Edits to a minibinder against a RES domain protein

The target was a RES domain protein from Blastocatellia, possibly a single domain of it.

Target sequence: MGADSTYLFYGVRYQVSDESEISQLGTGTHPLLKAAKKARLQTVWGNFDVDGGEYYLLYVGRQLAALGHEGVSDIEISDIDLARVQLDVRRKLSVAGFSLTPARFAQFEADV

Starting binder: MATLVAVKSKEEAEAFLEEMAKEVDKFPDPTRRRWKKALKNIKKIIKSQPSGFPFFVFFIQHIDDDGRINVSITIQ

The predicted pose of the binder on its target:
Amino acid sequence: MGADSTYLFYGVRYQVSDESEISQLGTGTHPLLKAAKKARLQTVWGNFDVDGGEYYLLYVGRQLAALGHEGVSDIEISDIDLARVQLDVRRKLSVAGFSLTPARFAQFEADV
Amino acid sequence: MATLVAVKSKEEAEAFLEEMAKEVDKFPDPTRRRWKKALKNIKKIIKSQPSGFPFFVFFIQHIDDDGRINVSITIQ
């Protein structure tokens, strides 16, 4: 049994529910993964199961913190550092054509 | 069993987490342990956020009997 984690991420979030798109996430061929790589943005994706079904989410942007990971301590985010990171991510998203409004997201991930 | 809560400040977000902490003891393990861990980590994230105008949307769900939970928070 692995460890549960909580991520703090700044960027855009997509729900991926189509089976062929989910397969594309697993093979690294999904158009959003390719666009993120070209834009030098980070991605995190996984199944965050909702109501007993599959609930795949894809985040594109920048991971700000990870809590509960072995070897990772508390990560402090200063107002200055956060503003700089958010401006950089917003610019990259805009240039790359991502149309969603970016936000900060905290996501719990169970290691099941 | 999904819960959707929106609050307009760190203080309100922390108060919501305190109310959730009171409910945690109602769950059996391993769900109880997972909730306690998740709430602890979420509290750290909330405390780290800038003070001005945060808008927090909590989506919280207990998914099944094996202790899986889903917690997603949008912070704007």

Every structure and every effect on binding described here was a prediction, and none was measured.

The first design edited the binder with p.Asp66Lys, p.Ile69Val and p.Thr74Ile. Asp66 had no steady contact, while Ile69 and Thr74, both in the third strand, lay against target Phe108 and Phe105, respectively. The design ranked far lower than its parent, the starting binder, which was kept. No reliable complex emerged, leaving the responsible edit unknown.

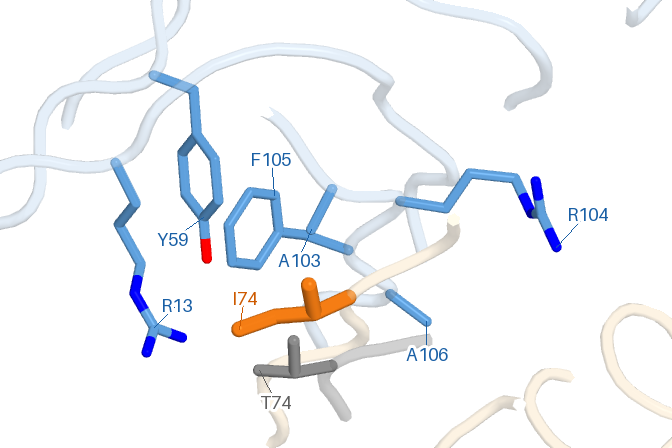
Edit p.Thr74Ile on the parent's pose near target Arg104 and Phe105, with the old side chain gray, the new one orange and target residues blue. Each close-up shows one of several predicted models, with close polar atoms joined by dashes; the text counts only contacts that most of the models share.

The next design combined p.Lys37Arg and p.Ile73Val. Lys37, in the second helix, had grazed target Asp4 and Gly68; Ile73 had met target Ala106 through both packing and a backbone hydrogen bond. This pair was superior by the score and became the parent. Arg37 lay against target His69 and hydrogen-bonded to it, while Val73 kept the backbone bond but lost the packing. Arginine's longer reach may have helped, though the edits were not separated.

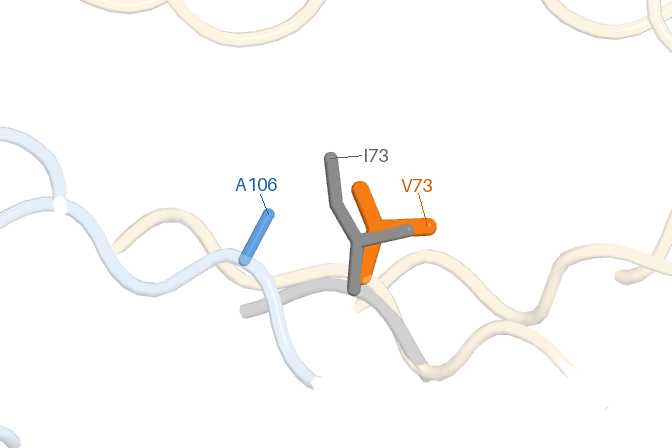
Edit p.Ile73Val beside target Ala106.

Edits p.Lys44Ile, p.Asn70Asp and p.Thr74Val followed. Lys44 had rested on target Leu67 and formed a salt bridge with target Asp74. Asn70 had hydrogen-bonded to target Gln107 and the backbone of target Phe48, and Thr74 had touched target Phe105. Together they were expected to reduce affinity, and the parent stayed. Ile44 traded the salt bridge for broader packing, and Val74 kept its contact. Asp70 lost the bond to Phe48, plausibly because a carboxylate cannot donate a hydrogen bond as an amide can.

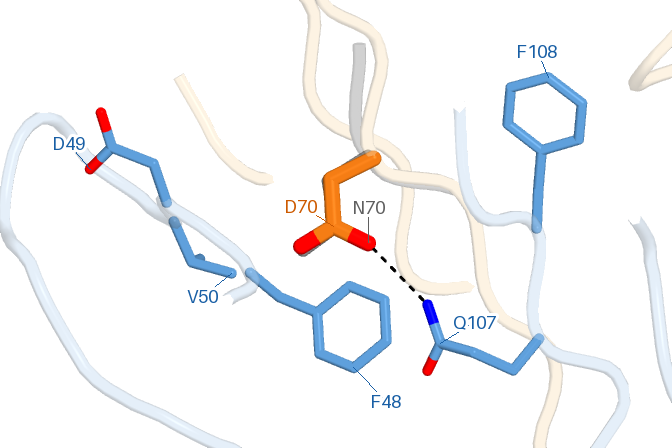
Edit p.Asn70Asp with target Phe48, Asp49 and Gln107.

Another design carried p.Arg34Phe, p.Ala38Leu and p.Ile75Val. In the helix, Arg34 had paired with target Asp4 and lain along target Phe108 and Ala110, with Ala38 also against Phe108. Ile75 had packed against target Arg104 and bonded to its backbone. The result was far inferior by the score, with no dependable pose. Larger hydrophobic groups may have crowded the space around Phe108.

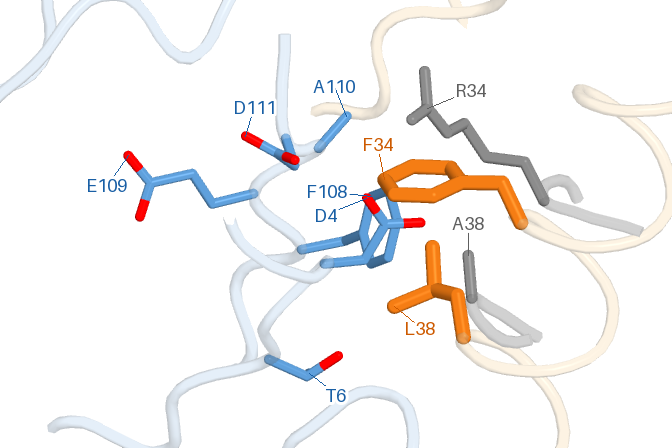
Edits p.Arg34Phe and p.Ala38Leu on the parent's pose near target Asp4 and Phe108.

With p.Asn41Glu, p.Ser72Thr and p.Val73Thr, both helix and strand changed. Asn41 had hydrogen-bonded to target Thr6 and touched target Leu67, Ser72 had met target Gln107, and Val73 had bonded to the backbone of target Ala106. A large reduction in affinity was predicted, and the binder could not be placed with confidence. Putting a charge and a hydroxyl into a largely nonpolar interface may have been costly.

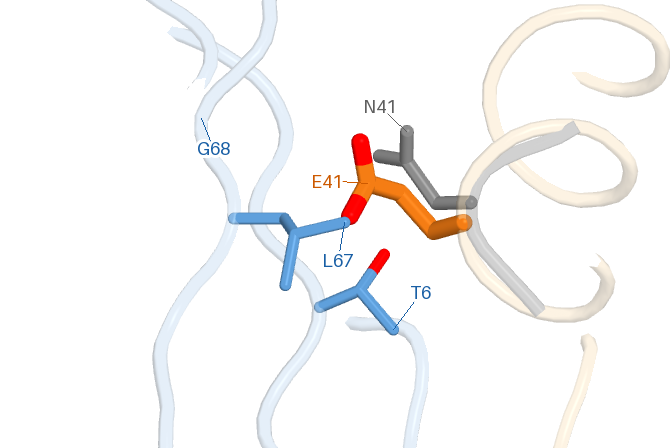
Edit p.Asn41Glu on the parent's pose near target Thr6 and Leu67.

Next came p.Arg34Ala, p.Ile42Val and p.Phe53Ser. Arg34 had contacted target Asp4, Phe108 and Ala110, Ile42 target Ala106, and the loop residue Phe53 target Arg104. The design ranked far lower and gave no trustworthy complex. Every edit shortened a contacting side chain, so lost packing was a likely cause.

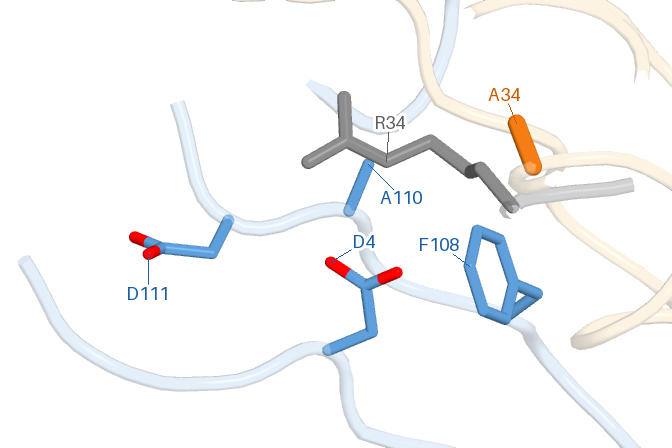
Edit p.Arg34Ala on the parent's pose near target Asp4, Phe108 and Ala110.

Edits p.Gln49Glu, p.Thr74Asp and p.Ile75Gln altered a loop and the strand's end. Gln49 had hydrogen-bonded to target Arg104, while Thr74 and Ile75 had lain against target Phe105 and Arg104. By the score this design was much inferior, and its placement was uncertain. Glutamate might have suited the arginine, but replacing two β-branched residues, which favor strands, could have weakened the backbone pairing.

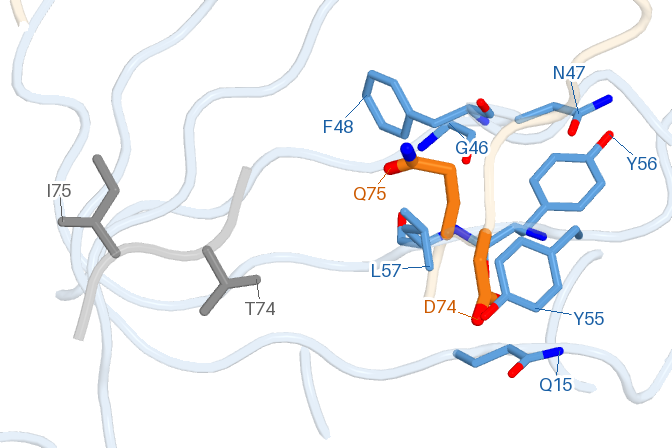
Edits p.Thr74Asp and p.Ile75Gln on the parent's pose, with target Gln15, Phe48 and Leu57.

The following design changed the second helix with p.Asn41His, p.Ile42Met and p.Lys44Ile. Asn41 had engaged target Thr6 and Leu67, Ile42 target Ala106, and Lys44 target Leu67 and Asp74. It was expected to enhance affinity, and all three edits were carried forward. His41 preserved the hydrogen bond to Thr6 and also reached target Ser5. Met42 spread across target Thr6, Ala106 and Phe108, and Ile44 stayed on Leu67 without the salt bridge. Fuller coverage of this uncharged patch probably explained the gain, which also suggested that p.Lys44Ile had not caused the earlier decline.

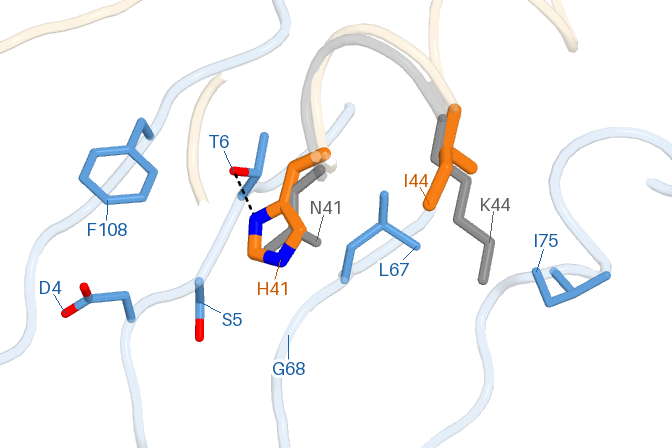
Edits p.Asn41His and p.Lys44Ile with target Ser5, Thr6 and Leu67.

That parent then received p.Arg37Gln, p.Met42Arg and p.Ile63Thr. Arg37 had by now formed a salt bridge with target Asp4, Met42 had covered target Thr6, Ala106 and Phe108, and Ile63 had touched target Val50. The design ranked far lower, without a credible pose. Arginine at 42 was a natural suspect, since that patch offered no opposite charge.

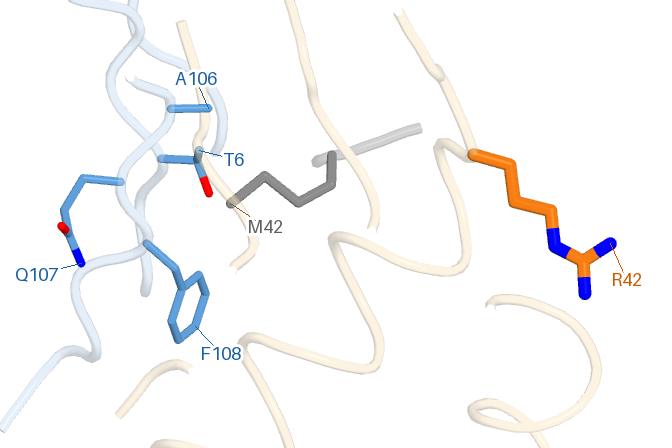
Edit p.Met42Arg on the parent's pose near target Thr6, Ala106 and Phe108.

A further design joined p.Ile45Ala, p.Ser48Asp and p.Gln61Arg. Ile45 had nestled among target Thr6, Leu8, Leu67 and Ala106, whereas Ser48 had only brushed target Ile77, and Gln61 target Val50 and Asp51. Predicted affinity fell sharply, and no pose was well supported. Alanine may have left a cavity, and aspartate would have faced a hydrophobic neighbor.

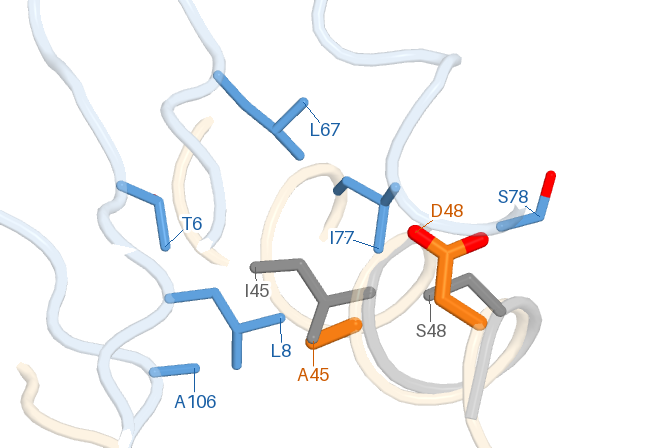
Edits p.Ile45Ala and p.Ser48Asp on the parent's pose near target Leu8, Leu67 and Ile77.

Edits p.Ile45Leu, p.Gln49Arg and p.Gly67Ala were tried together. Ile45 had occupied that same pocket, Gln49 had bonded to target Arg104, and binder Gly67 had no regular partner. The combination was far inferior by the score and yielded no reliable arrangement. Repulsion between Arg49 and target Arg104 was plausible, as was a poor fit of leucine's different branching.

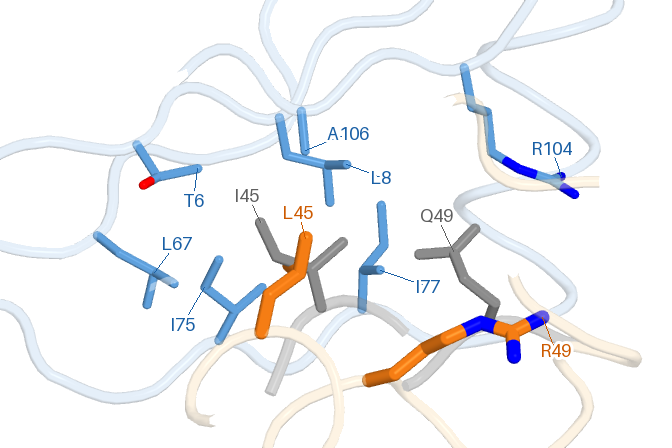
Edits p.Ile45Leu and p.Gln49Arg with target Leu8, Leu67 and Arg104.

Then came p.Ile45Phe, p.Pro50Ala and p.Val71Ala. Besides Ile45 in its pocket, these affected Pro50, which had touched target Leu82, and Val71, which had bonded to the backbone of target Phe108. The design ranked much lower. Phe45 left target Thr6 and Leu67 and reached toward target Arg104 and Phe105. Ala50 lost its contact, although Ala71 kept the backbone bond. Binder Met42 and Phe53 also lost packing, suggesting that the bulky ring had displaced the helix.

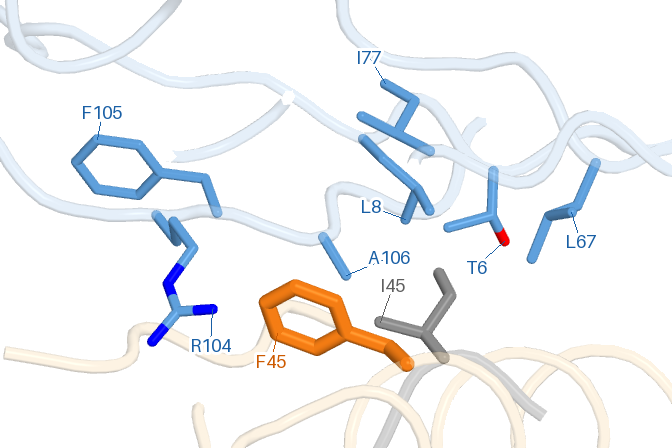
Edit p.Ile45Phe among target Leu8, Leu67, Phe105 and Ala106.

The next design held p.Arg37Lys, p.Phe55Asp and p.Ile60Ser. Arg37 had paired with target Asp4; neither Phe55 nor Ile60, in the second strand, had steadily touched the target. It ranked higher and became the parent. Lys37 stayed against Asp4 without a salt bridge, Asp55 and Ser60 remained out of contact, and binder Ile45 gained packing with target Ile75. These small shifts did not clearly explain the improvement.

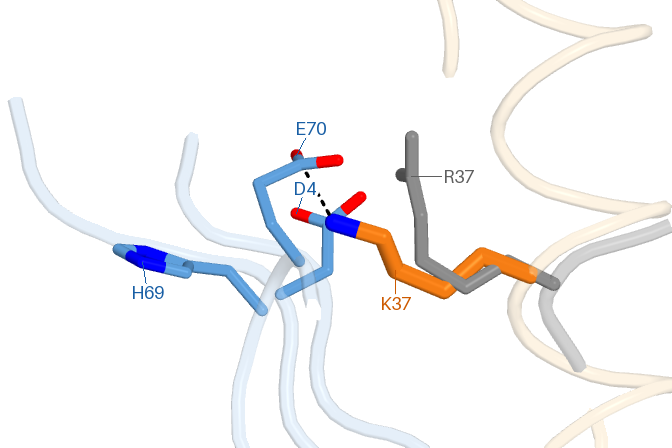
Edit p.Arg37Lys with target Asp4, His69 and Glu70.

Edits p.Ile44Val and p.Ile75Lys followed. Ile44 had lain against target Leu67 and Ile75, and the binder's own Ile75 against target Arg104. The pair was expected to reduce affinity greatly, and no confident complex formed. Lysine would have put a positive charge beside the arginine, while valine offered less hydrophobic surface.

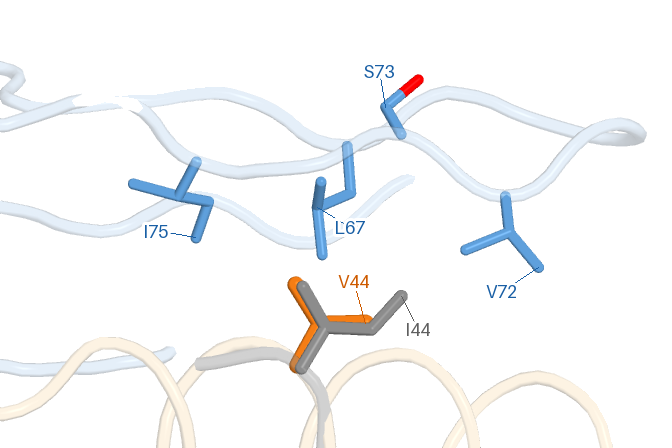
Edit p.Ile44Val on the parent's pose near target Leu67 and Ile75.

Another pair was p.Lys37Arg and p.Ile45Val. Lys37 had touched target Asp4, and Ile45 target Thr6, Leu8, Leu67, Ile75 and Ala106. The design ranked about level with the parent, which was retained. Arg37 still met Asp4, while Val45 kept only Ala106, which binder Val73 now also touched. The pocket apparently tolerated a smaller β-branched residue, and arginine showed no evident advantage over lysine.

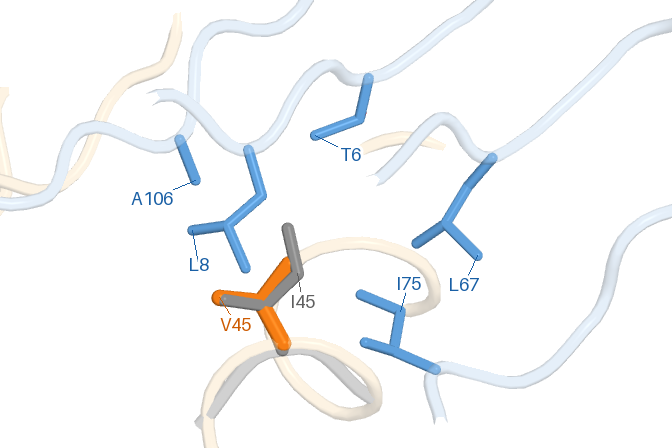
Edit p.Ile45Val among target Thr6, Leu8, Leu67 and Ala106.

The helix was changed again by p.Arg34Met, p.Ala38Ile and p.Met42Ile. Arg34 had contacted target Asp4, Phe108, Ala110 and the backbone of Asp111; Ala38 had faced target Phe108, and Met42 target Thr6 and Ala106. The score placed this design far below the parent, with no secure pose. Isoleucine at 42 had worked in earlier parents, so losing Arg34 or enlarging Ala38 seemed the likelier cause.

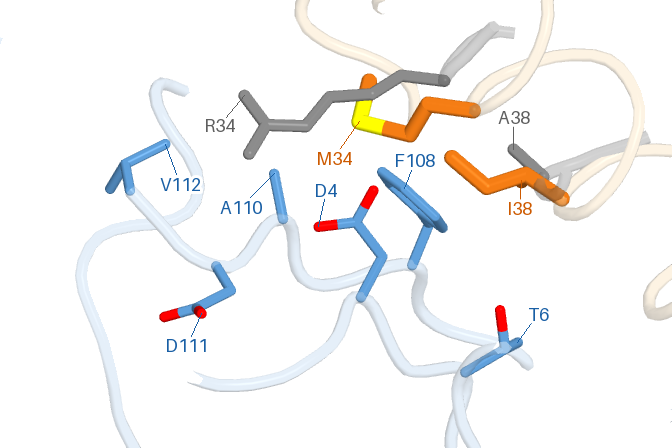
Edits p.Arg34Met and p.Ala38Ile on the parent's pose near target Asp4, Phe108 and Asp111.

A design with p.Ala21Asp, p.Ser48Ala and p.Ile69Val came next. Ala21, in the first helix, had no steady contact, Ser48 had touched target Ile75, and Ile69 target Phe108. It was superior by the score and replaced the parent. Asp21 stayed out of contact, and Ala48 and Val69 kept their partners. Binder Lys37 and Met42 gained packing on Phe108, and Asn70 on target Asp49, while Arg34 lost target Asp4 and Ile45 lost target Ile75. A closer fit around Phe108 may have outweighed those losses. Valine at 69 was thus unlikely to have undone the first design alone.

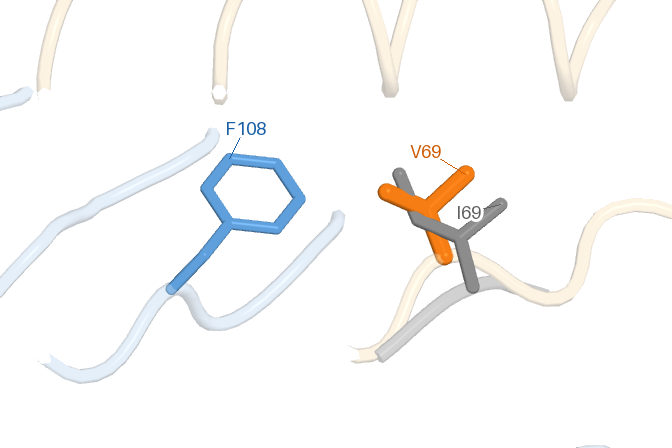
Edit p.Ile69Val beside target Phe108.

Edits p.Ala48Leu, p.Arg68Gln and p.Ile75Val were then combined. Ala48 had touched target Ile75, Arg68 had formed a salt bridge with target Asp49, and binder Ile75 had lain along target Arg104. A large loss of affinity was expected, and the pose became unreliable. Leucine may have been too large at 48, and p.Ile75Val had also featured in an earlier steep decline.

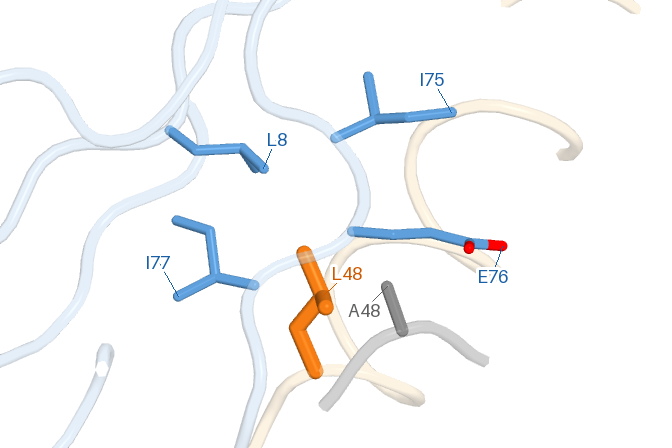
Edit p.Ala48Leu with target Leu8, Ile75 and Ile77.

The pair p.Ile44Leu and p.Arg68Ser followed. Ile44 had covered target Leu67, Ser73 and Asp74, and Arg68 had paired with target Asp49. The design was essentially unchanged by the score and was not adopted. Leu44 kept only Leu67, while Ser68 hydrogen-bonded to Asp49 and the backbone of target Gly52. Binder His62 and Ser72 gained hydrogen bonds to target Asp49 and Arg13, respectively. These bonds may have offset the lost salt bridge and packing.

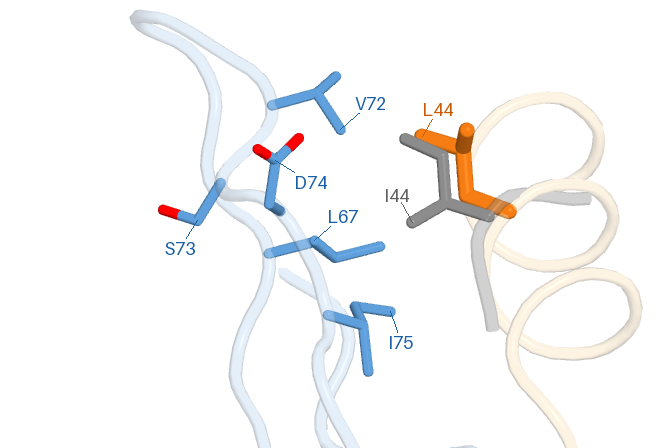
Edit p.Ile44Leu with target Leu67, Ser73 and Asp74.

The best design overall was therefore the one that added p.Ala21Asp, p.Ser48Ala and p.Ile69Val, having inherited p.Asn41His, p.Ile42Met, p.Lys44Ile, p.Phe55Asp, p.Ile60Ser and p.Ile73Val. It ranked far higher than the starting binder, and its interface was predicted with confidence.

Final binder: MATLVAVKSKEEAEAFLEEMDKEVDKFPDPTRRRWKKALKHMKIIIKAQPSGFPDFVFFSQHIDDDGRVNVSVTIQ

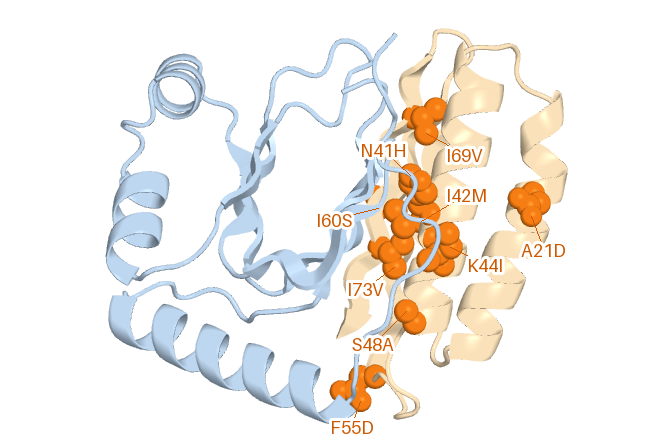
The final complex, with the target pale blue, the binder pale orange and side chains differing from the start as orange spheres.

The predictions favored a binder that paired a strand with the target and laid a helix alongside it. Binder Val71, Val73 and Ile75 made the backbone bonds to target Phe108, Ala106 and Arg104. On the helix, the preferred residues were histidine at 41 for hydrogen bonding to target Thr6, methionine at 42, isoleucine or leucine at 44 against target Leu67, and isoleucine or valine at 45. Small residues suited 38 and 48, and lysine or arginine suited 37. Around the rim, Gln49 bonded to target Arg104, Asn70 to target Gln107, and arginine or serine at 68 to target Asp49.

Since edits always came in groups, the cautions remained inferences. The predictions disfavored charges at 41 and 42, positive residues facing target Arg104, added bulk at 38 or 48, and alanine, leucine or phenylalanine at 45. Every design that replaced binder Arg34, Thr74 or Ile75 also ranked lower, making those residues the safest to keep.